Editing a nanobody against a CopG domain protein

A binder for this site had to cover oily and aromatic side chains while accommodating the charged ones around them. Burying a nonpolar surface sheds water favorably, but burying a charge without a partner is costly. The site lay mostly on the helices of a ribbon-helix-helix CopG domain-containing protein from candidate-phyla bacteria, and the binder was a nanobody.

Target: MKTVQIRLTPEQLESIDGKVDEGLFQSRSEAIRDYIRKAEFFEALAQFRALAAKAGLTEEEVWKDDEAIRKALYRKLFGNAKPA

Starting nanobody: QVKLEESGGGLVQAGGSLRLSCAASGSTLSGSLVGWFRQAPGKEREFVADIEVFDGSTYYADSVKGRFTIYRDNYKNTVYLQMNSLKPEDTAVYYCNALNLDTGVSYWGQGTQVTVSS

The two are predicted to dock like this:
Amino acid sequence: MKTVQIRLTPEQLESIDGKVDEGLFQSRSEAIRDYIRKAEFFEALAQFRALAAKAGLTEEEVWKDDEAIRKALYRKLFGNAKPA
Amino acid sequence: QVKLEESGGGLVQAGGSLRLSCAASGSTLSGSLVGWFRQAPGKEREFVADIEVFDGSTYYADSVKGRFTIYRDNYKNTVYLQMNSLKPEDTAVYYCNALNLDTGVSYWGQGTQVTVSS
């Protein structure tokens, strides 16, 4: 894990600190890592759905692929599920 | 305020069983992906199992297939991990995570220690 310095707006920092104070995250760094994981999850899922819509596919036609993709993204992004 | 609370960890001999609970308060899990993850000392967090609470669809890491079962109880707003045939390599802190697929909000539990002795 690498240390970096970042600048946040006062509003962003207040939001993060509020969630840490409420116990939703253990630290500022954990909150930020969680936000990055969620952003990557939904961006990738949105890209898949945009491609399916361009191909003219309905939700019914892609339902099982969408489920497989969101579960694979979840495993990858929320855990380091590297096989031994 | 939404919180996840893990419980059911402890010390158990190899070959034994434990059931972990991930209980949500302040929000329903019904629109969520819920997963169990574990972290052994000095190792990165690894995926164990997940469930889509809406339809009960599950997925397991290869290392736990056939030994662990994830399931839900919508009445109790709780997801369980039944762990059978436990091995020393299953020793870790187990965390649950819930990601609401409609809102994008996610929560981590505080973790529960599982220790498997030979």

Numbering runs sequentially along each chain rather than following an antibody scheme. Nothing was measured: all structures and outcomes were computed predictions. Every edit was made in the binder, and each variant was built on and compared with the reference, the best design up to that point.

1. L33F, N97D and L99T changed binder residues that all touched target Tyr74. Leu33 in CDR1 also met target Phe41; in CDR3, Asn97 hydrogen-bonded to the tyrosine and Leu99 lay against target Lys38, Phe41, Phe42 and Phe78. In simulations, this variant was predicted to bind far less favorably than the reference. No reliable pose emerged. Adding charge and removing nonpolar surface beside aromatic rings may both have been costly.

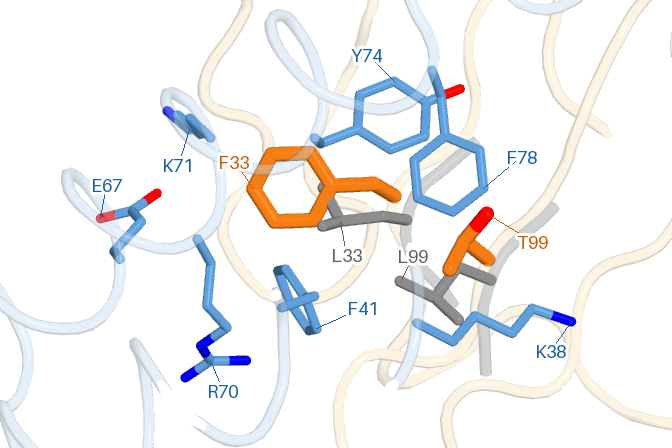
L33F and L99T near target Phe41, Tyr74 and Phe78, with old side chains gray, new ones orange and target residues blue. Here and below, any dashes link polar atoms that lie close in one sampled model; the text counts only contacts that most of the models share.

2. L33F was next combined with Y59W and G104S. In CDR2, Tyr59 had rested on target Arg75, while Gly104 in CDR3 only grazed target Lys38 and Phe42. The combination was predicted to be a much worse binder. It could not be placed with confidence; all the edits added bulk, so crowding was plausible.

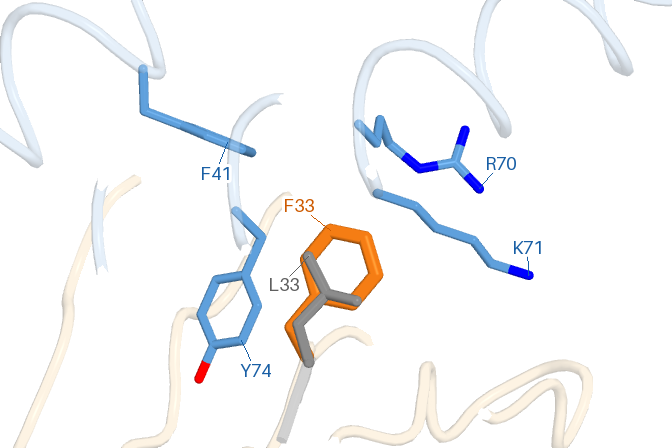
L33F with target Phe41, Arg70, Lys71 and Tyr74.

3. D55R reversed a CDR2 charge close to the like-charged target Glu67, and A98I enlarged a CDR3 residue that scarcely reached target Tyr74. The predicted binding outlook was strongly negative. Relieving repulsion is usually attractive, but the pose became uncertain, leaving the cause unexplained.

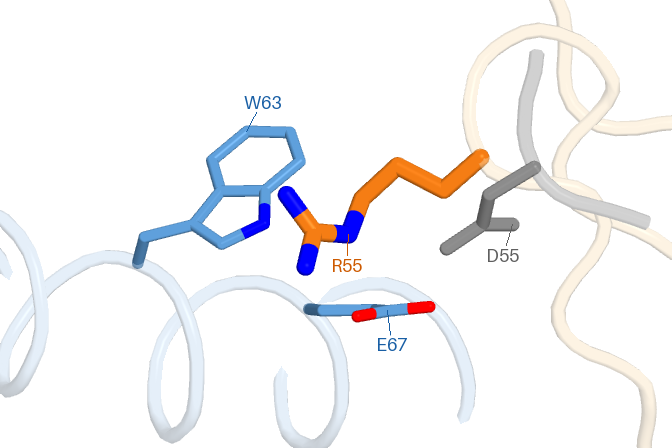
D55R with target Trp63 and Glu67.

4. D50L and Y59D moved an acidic group along CDR2. Asp50 had formed a salt bridge with target Lys71 and touched target Tyr74; Tyr59 had lain against target Arg75. The modelled variant bound more favorably and became the reference. Leu50 packed against Lys71 and Tyr74, Asp59 formed a salt bridge with Arg75, and binder Tyr60 gained a backbone hydrogen bond to that arginine, although binder Ser57 lost one to Lys71. Together, the edits probably matched nonpolar and charged surfaces better.

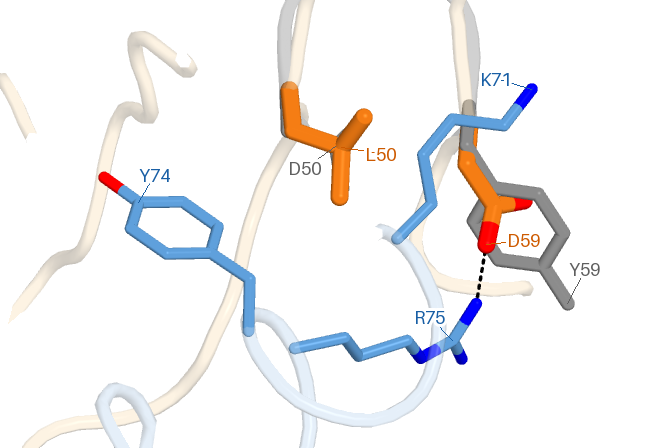
D50L and Y59D with target Lys71, Tyr74 and Arg75.

5. L50W enlarged the new leucine against target Lys71 and Tyr74, while Y107K replaced a CDR3 ring resting on target Leu24. The pair gave a far worse predicted binder, with no dependable pose. Tryptophan may have been too large, or the added charge unwelcome.

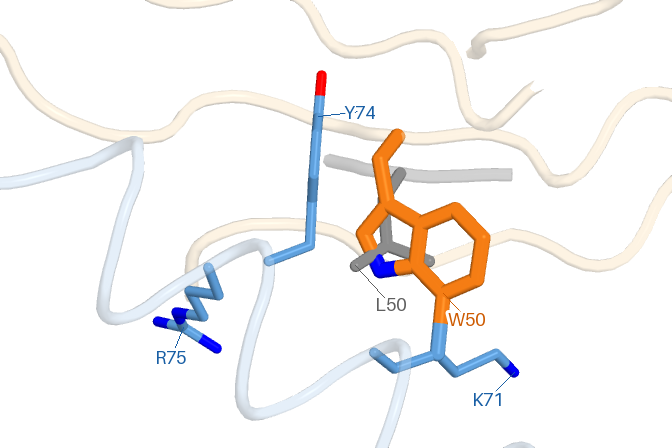
L50W with target Lys71, Tyr74 and Arg75.

6. T58W changed a CDR2 residue that only brushed target Lys71, and Y107G removed the ring on target Leu24. The computed binding outlook was positive, and both edits were carried forward. Trp58 made a backbone hydrogen bond to Lys71, while Gly107 had no lasting contact. Binder Glu52 gained packing against Lys71, and binder Ser106 a hydrogen bond to target Lys38. The benefit may have come from the loops settling differently.

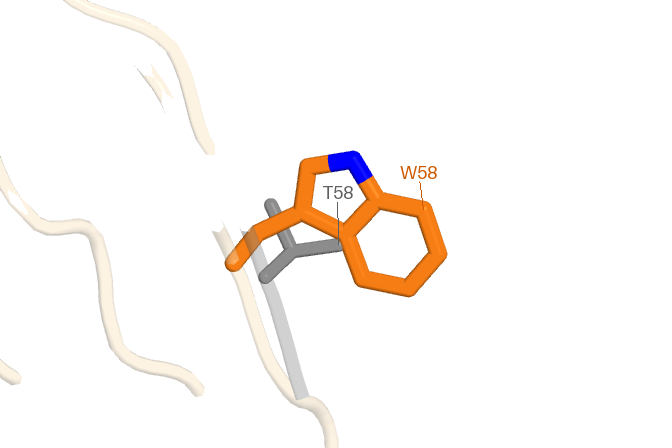
T58W, with no target residue near enough to be drawn.

7. D59E lengthened the acid paired with target Arg75, and S106T added a methyl group to a CDR3 serine hydrogen-bonded to target Asp34 and Lys38. The variant was predicted to bind less favorably than the reference. Glu59 kept the salt bridge, but Thr106 merely packed against Lys38, and binder Trp58 lost its backbone bond. The missing hydrogen bonds suggested that even conservative edits could disturb polar geometry.

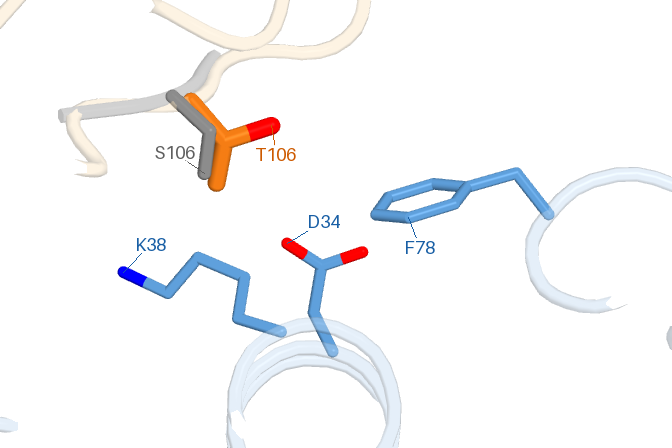
S106T with target Asp34, Lys38 and Phe78.

8. L50D restored the acid beside target Lys71 and Tyr74, E52M removed a CDR2 salt bridge to target Arg70, and L99F enlarged the leucine among the target's aromatic rings. The result was a much worse predicted binder whose placement was unresolved. Losing both the leucine's packing at 50 and the salt bridge may have undermined CDR2.

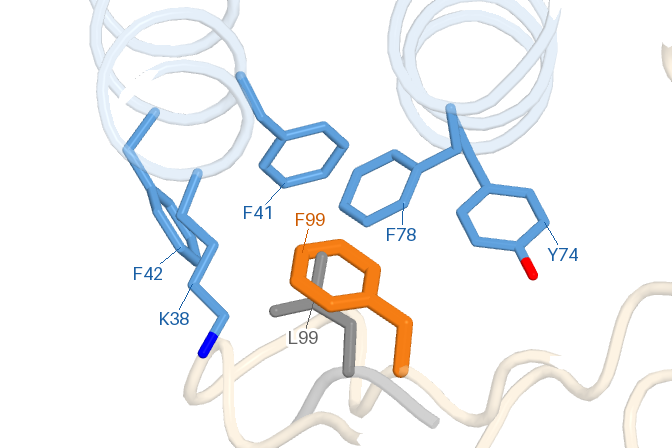
L99F with target Lys38, Phe41, Phe42, Tyr74 and Phe78.

9. L33I reshaped the residue on target Phe41 and Tyr74, V34P changed a CDR1 neighbor in marginal contact with Tyr74, and E52R reversed the charge paired with target Arg70. The modelled outlook for binding was strongly negative, and no convincing pose was found. Arginine could have been repelled by target Arg70 and Lys71, and proline could have distorted the backbone.

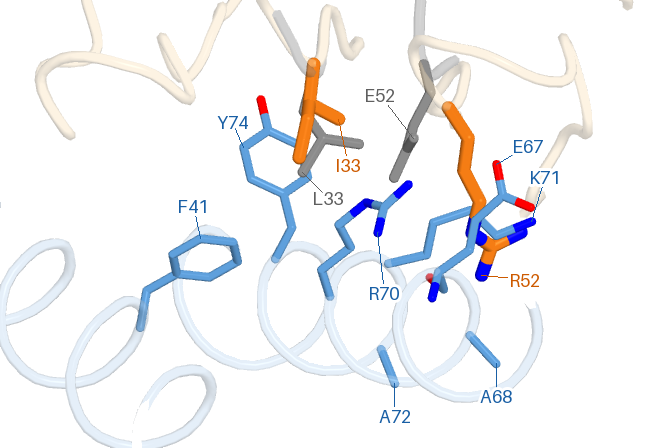
E52R and L33I, laid onto the earlier design's pose, near target Phe41, Glu67, Arg70, Lys71 and Tyr74.

10. D59F replaced the acid paired with target Arg75, N97H the hydrogen-bonding partner of target Tyr74, and L99I the leucine in the aromatic cluster. The variant's computed binding was far less favorable. His97 preserved the asparagine's contacts, but Phe59 only packed against Arg75, and Ile99 no longer reached target Lys38 or Phe78. Binder Trp58 and Tyr60 lost their backbone bonds, and binder Leu33 left target Phe41. These losses apparently outweighed gains elsewhere, including a salt bridge from binder Glu52 to target Lys71.

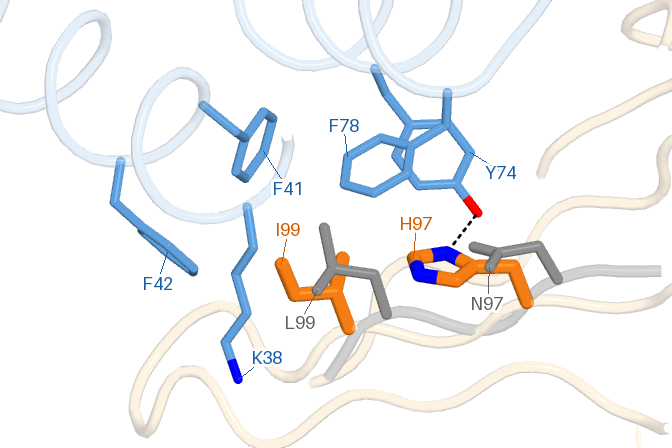
L99I and N97H with target Lys38, Phe41, Phe42, Tyr74 and Phe78.

11. L33Y and L99F put rings in place of leucines that both contacted target Phe41 and Tyr74. This was predicted to be a worse binder. Phe99 kept the leucine's partners, whereas Tyr33 left Phe41, packed against target Arg70 and Lys71, and hydrogen-bonded to Arg70. Binder Glu52 lost its packing on both basic residues, so the tyrosine may have displaced useful contacts.

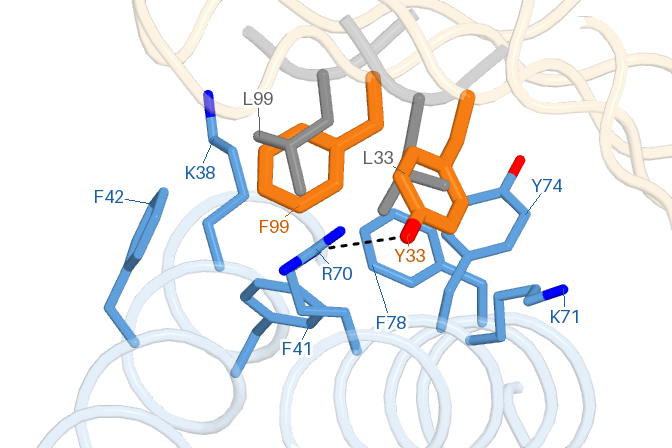
L99F and L33Y near target Phe41, Phe42, Arg70, Lys71 and Tyr74.

12. L50D and E52A changed the residues facing target Arg70, Lys71 and Tyr74, while S106D acidified the serine bonded to target Asp34 and Lys38. The predicted binding outlook was sharply negative, with no trustworthy pose. As in variant 8, the leucine and the Arg70 salt bridge were removed together, and Asp34 may also have repelled the new Asp106.

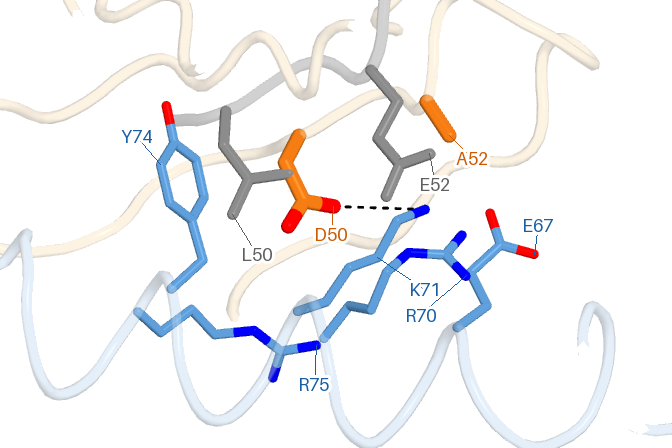
L50D and E52A with target Glu67, Arg70, Lys71, Tyr74 and Arg75.

13. E52N and D59Q turned the acids paired with target Arg70 and Arg75 into neutral amides. From the simulations, the variant was expected to bind much less favorably, and it had no well-defined pose. Amides can hydrogen-bond but cannot form salt bridges, which suggested that charge mattered at one or both positions.

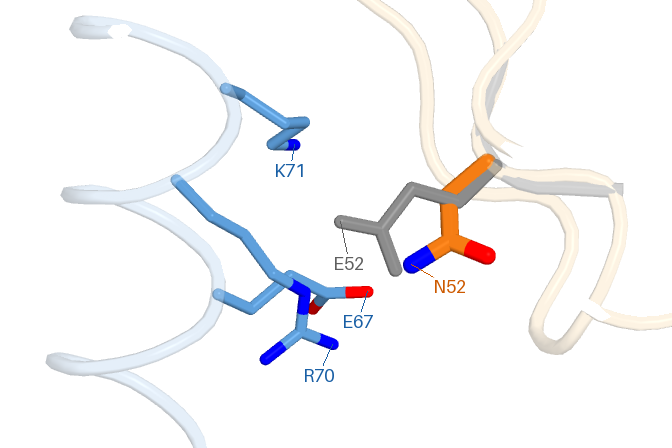
E52N, laid onto the earlier design's pose, with target Glu67, Arg70 and Lys71.

14. L99F returned to the aromatic cluster alongside L101K, which changed a CDR3 leucine lying on target Phe41. The pair made a worse predicted binder. Phe99 again kept the same partners. Lys101 still touched Phe41 but also pressed against target Arg70, and binder Glu52 lost its packing on that arginine. Repulsion between Lys101 and Arg70 was a plausible cost.

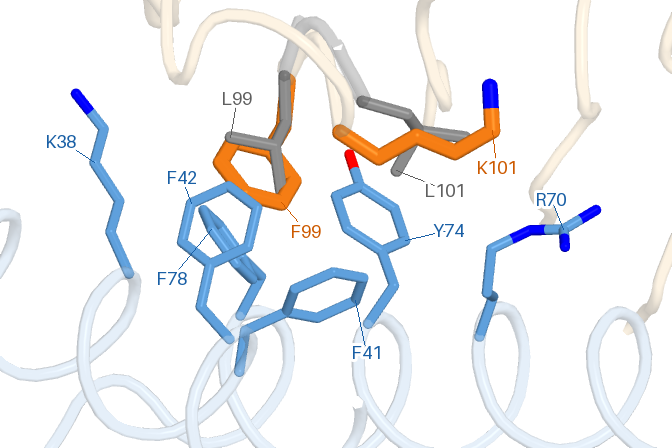
L99F and L101K near target Phe41, Phe42, Arg70 and Tyr74.

15. N97H, A98E and V105T all lay in CDR3. Asn97 had touched target Tyr74 and Phe78, Ala98 had grazed Tyr74, and Val105 had no persistent contact. The computed binding outlook was positive, making this variant the reference. His97 kept the old contacts and added a hydrogen bond to target Asp34; Glu98 and Thr105 remained peripheral. Binder Trp108 gained a backbone-to-backbone bond with target Leu24 and packing against target Phe25 and Glu30, while binder Glu52 lost packing on target Arg70. The wider interface probably helped, but histidine had also appeared in variant 10 and could not be credited alone.

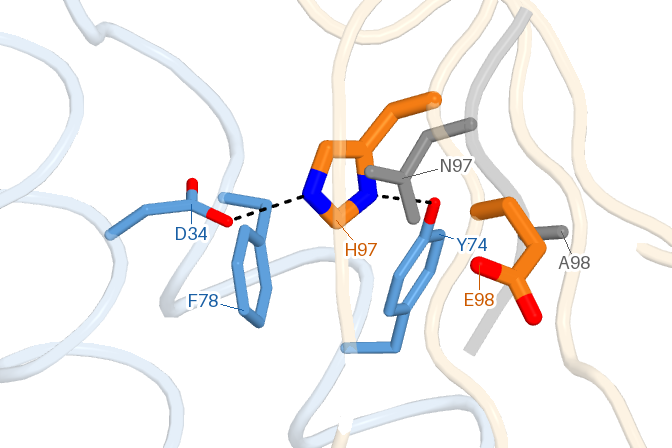
N97H and A98E with target Asp34, Tyr74 and Phe78.

16. G35F added a ring to a CDR1 glycine whose backbone bonded to target Tyr74, and D55N neutralized the acid near target Glu67. The modelled variant bound far less favorably, and its pose was undetermined. There was probably no room for a ring so close to Tyr74.

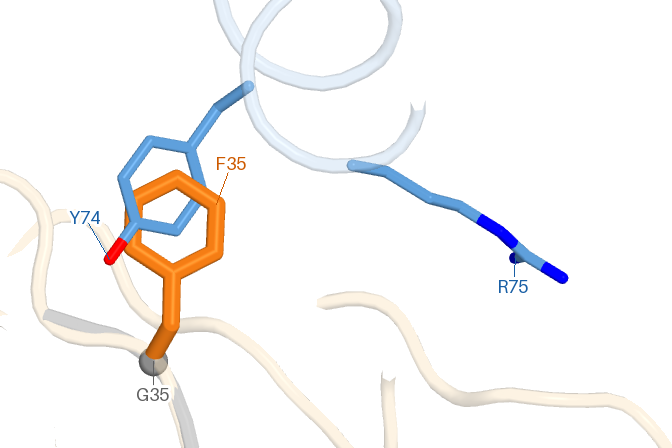
G35F, laid onto the earlier design's pose, with target Tyr74 and Arg75.

The best design was variant 15, carrying D50L, T58W, Y59D, N97H, A98E, V105T and Y107G. It was predicted to bind far better than the starting nanobody, with a confidently modelled interface.

Final nanobody: QVKLEESGGGLVQAGGSLRLSCAASGSTLSGSLVGWFRQAPGKEREFVALIEVFDGSWDYADSVKGRFTIYRDNYKNTVYLQMNSLKPEDTAVYYCHELNLDTGTSGWGQGTQVTVSS

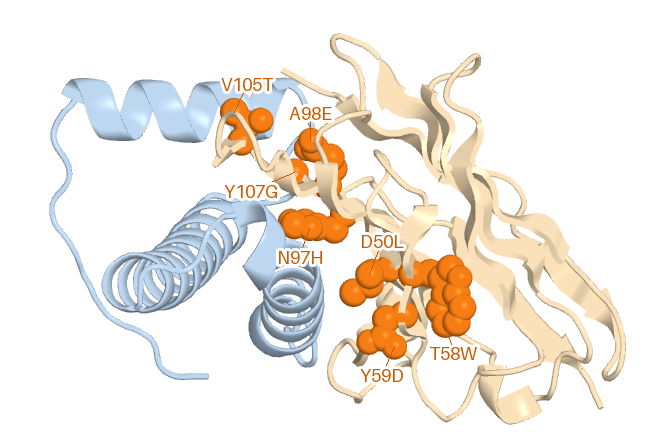
The final complex, with the target pale blue, the binder pale orange and side chains that differ from the start as orange spheres.

The predictions favored covering target Phe41, Phe42, Tyr74 and Phe78 with leucines at binder positions 33, 50, 99 and 101, supported by framework Phe37. Target Tyr74 also took hydrogen bonds from binder Gly35 and His97. Around this core, they favored binder Glu52 and Asp59 opposite target Arg70 and Arg75, a small hydroxyl at binder 106 for target Asp34 and Lys38, and binder Trp108 against target Phe25 and Glu30.

They disfavored variants that put rings at binder 33, 35, 50 or 99, positive charge near target Arg70, or neutral residues in place of the paired acids. Because edits always came in groups, these preferences were inferences, but they pointed to moderately sized nonpolar side chains on the aromatic patch and well-placed acids along its basic edge.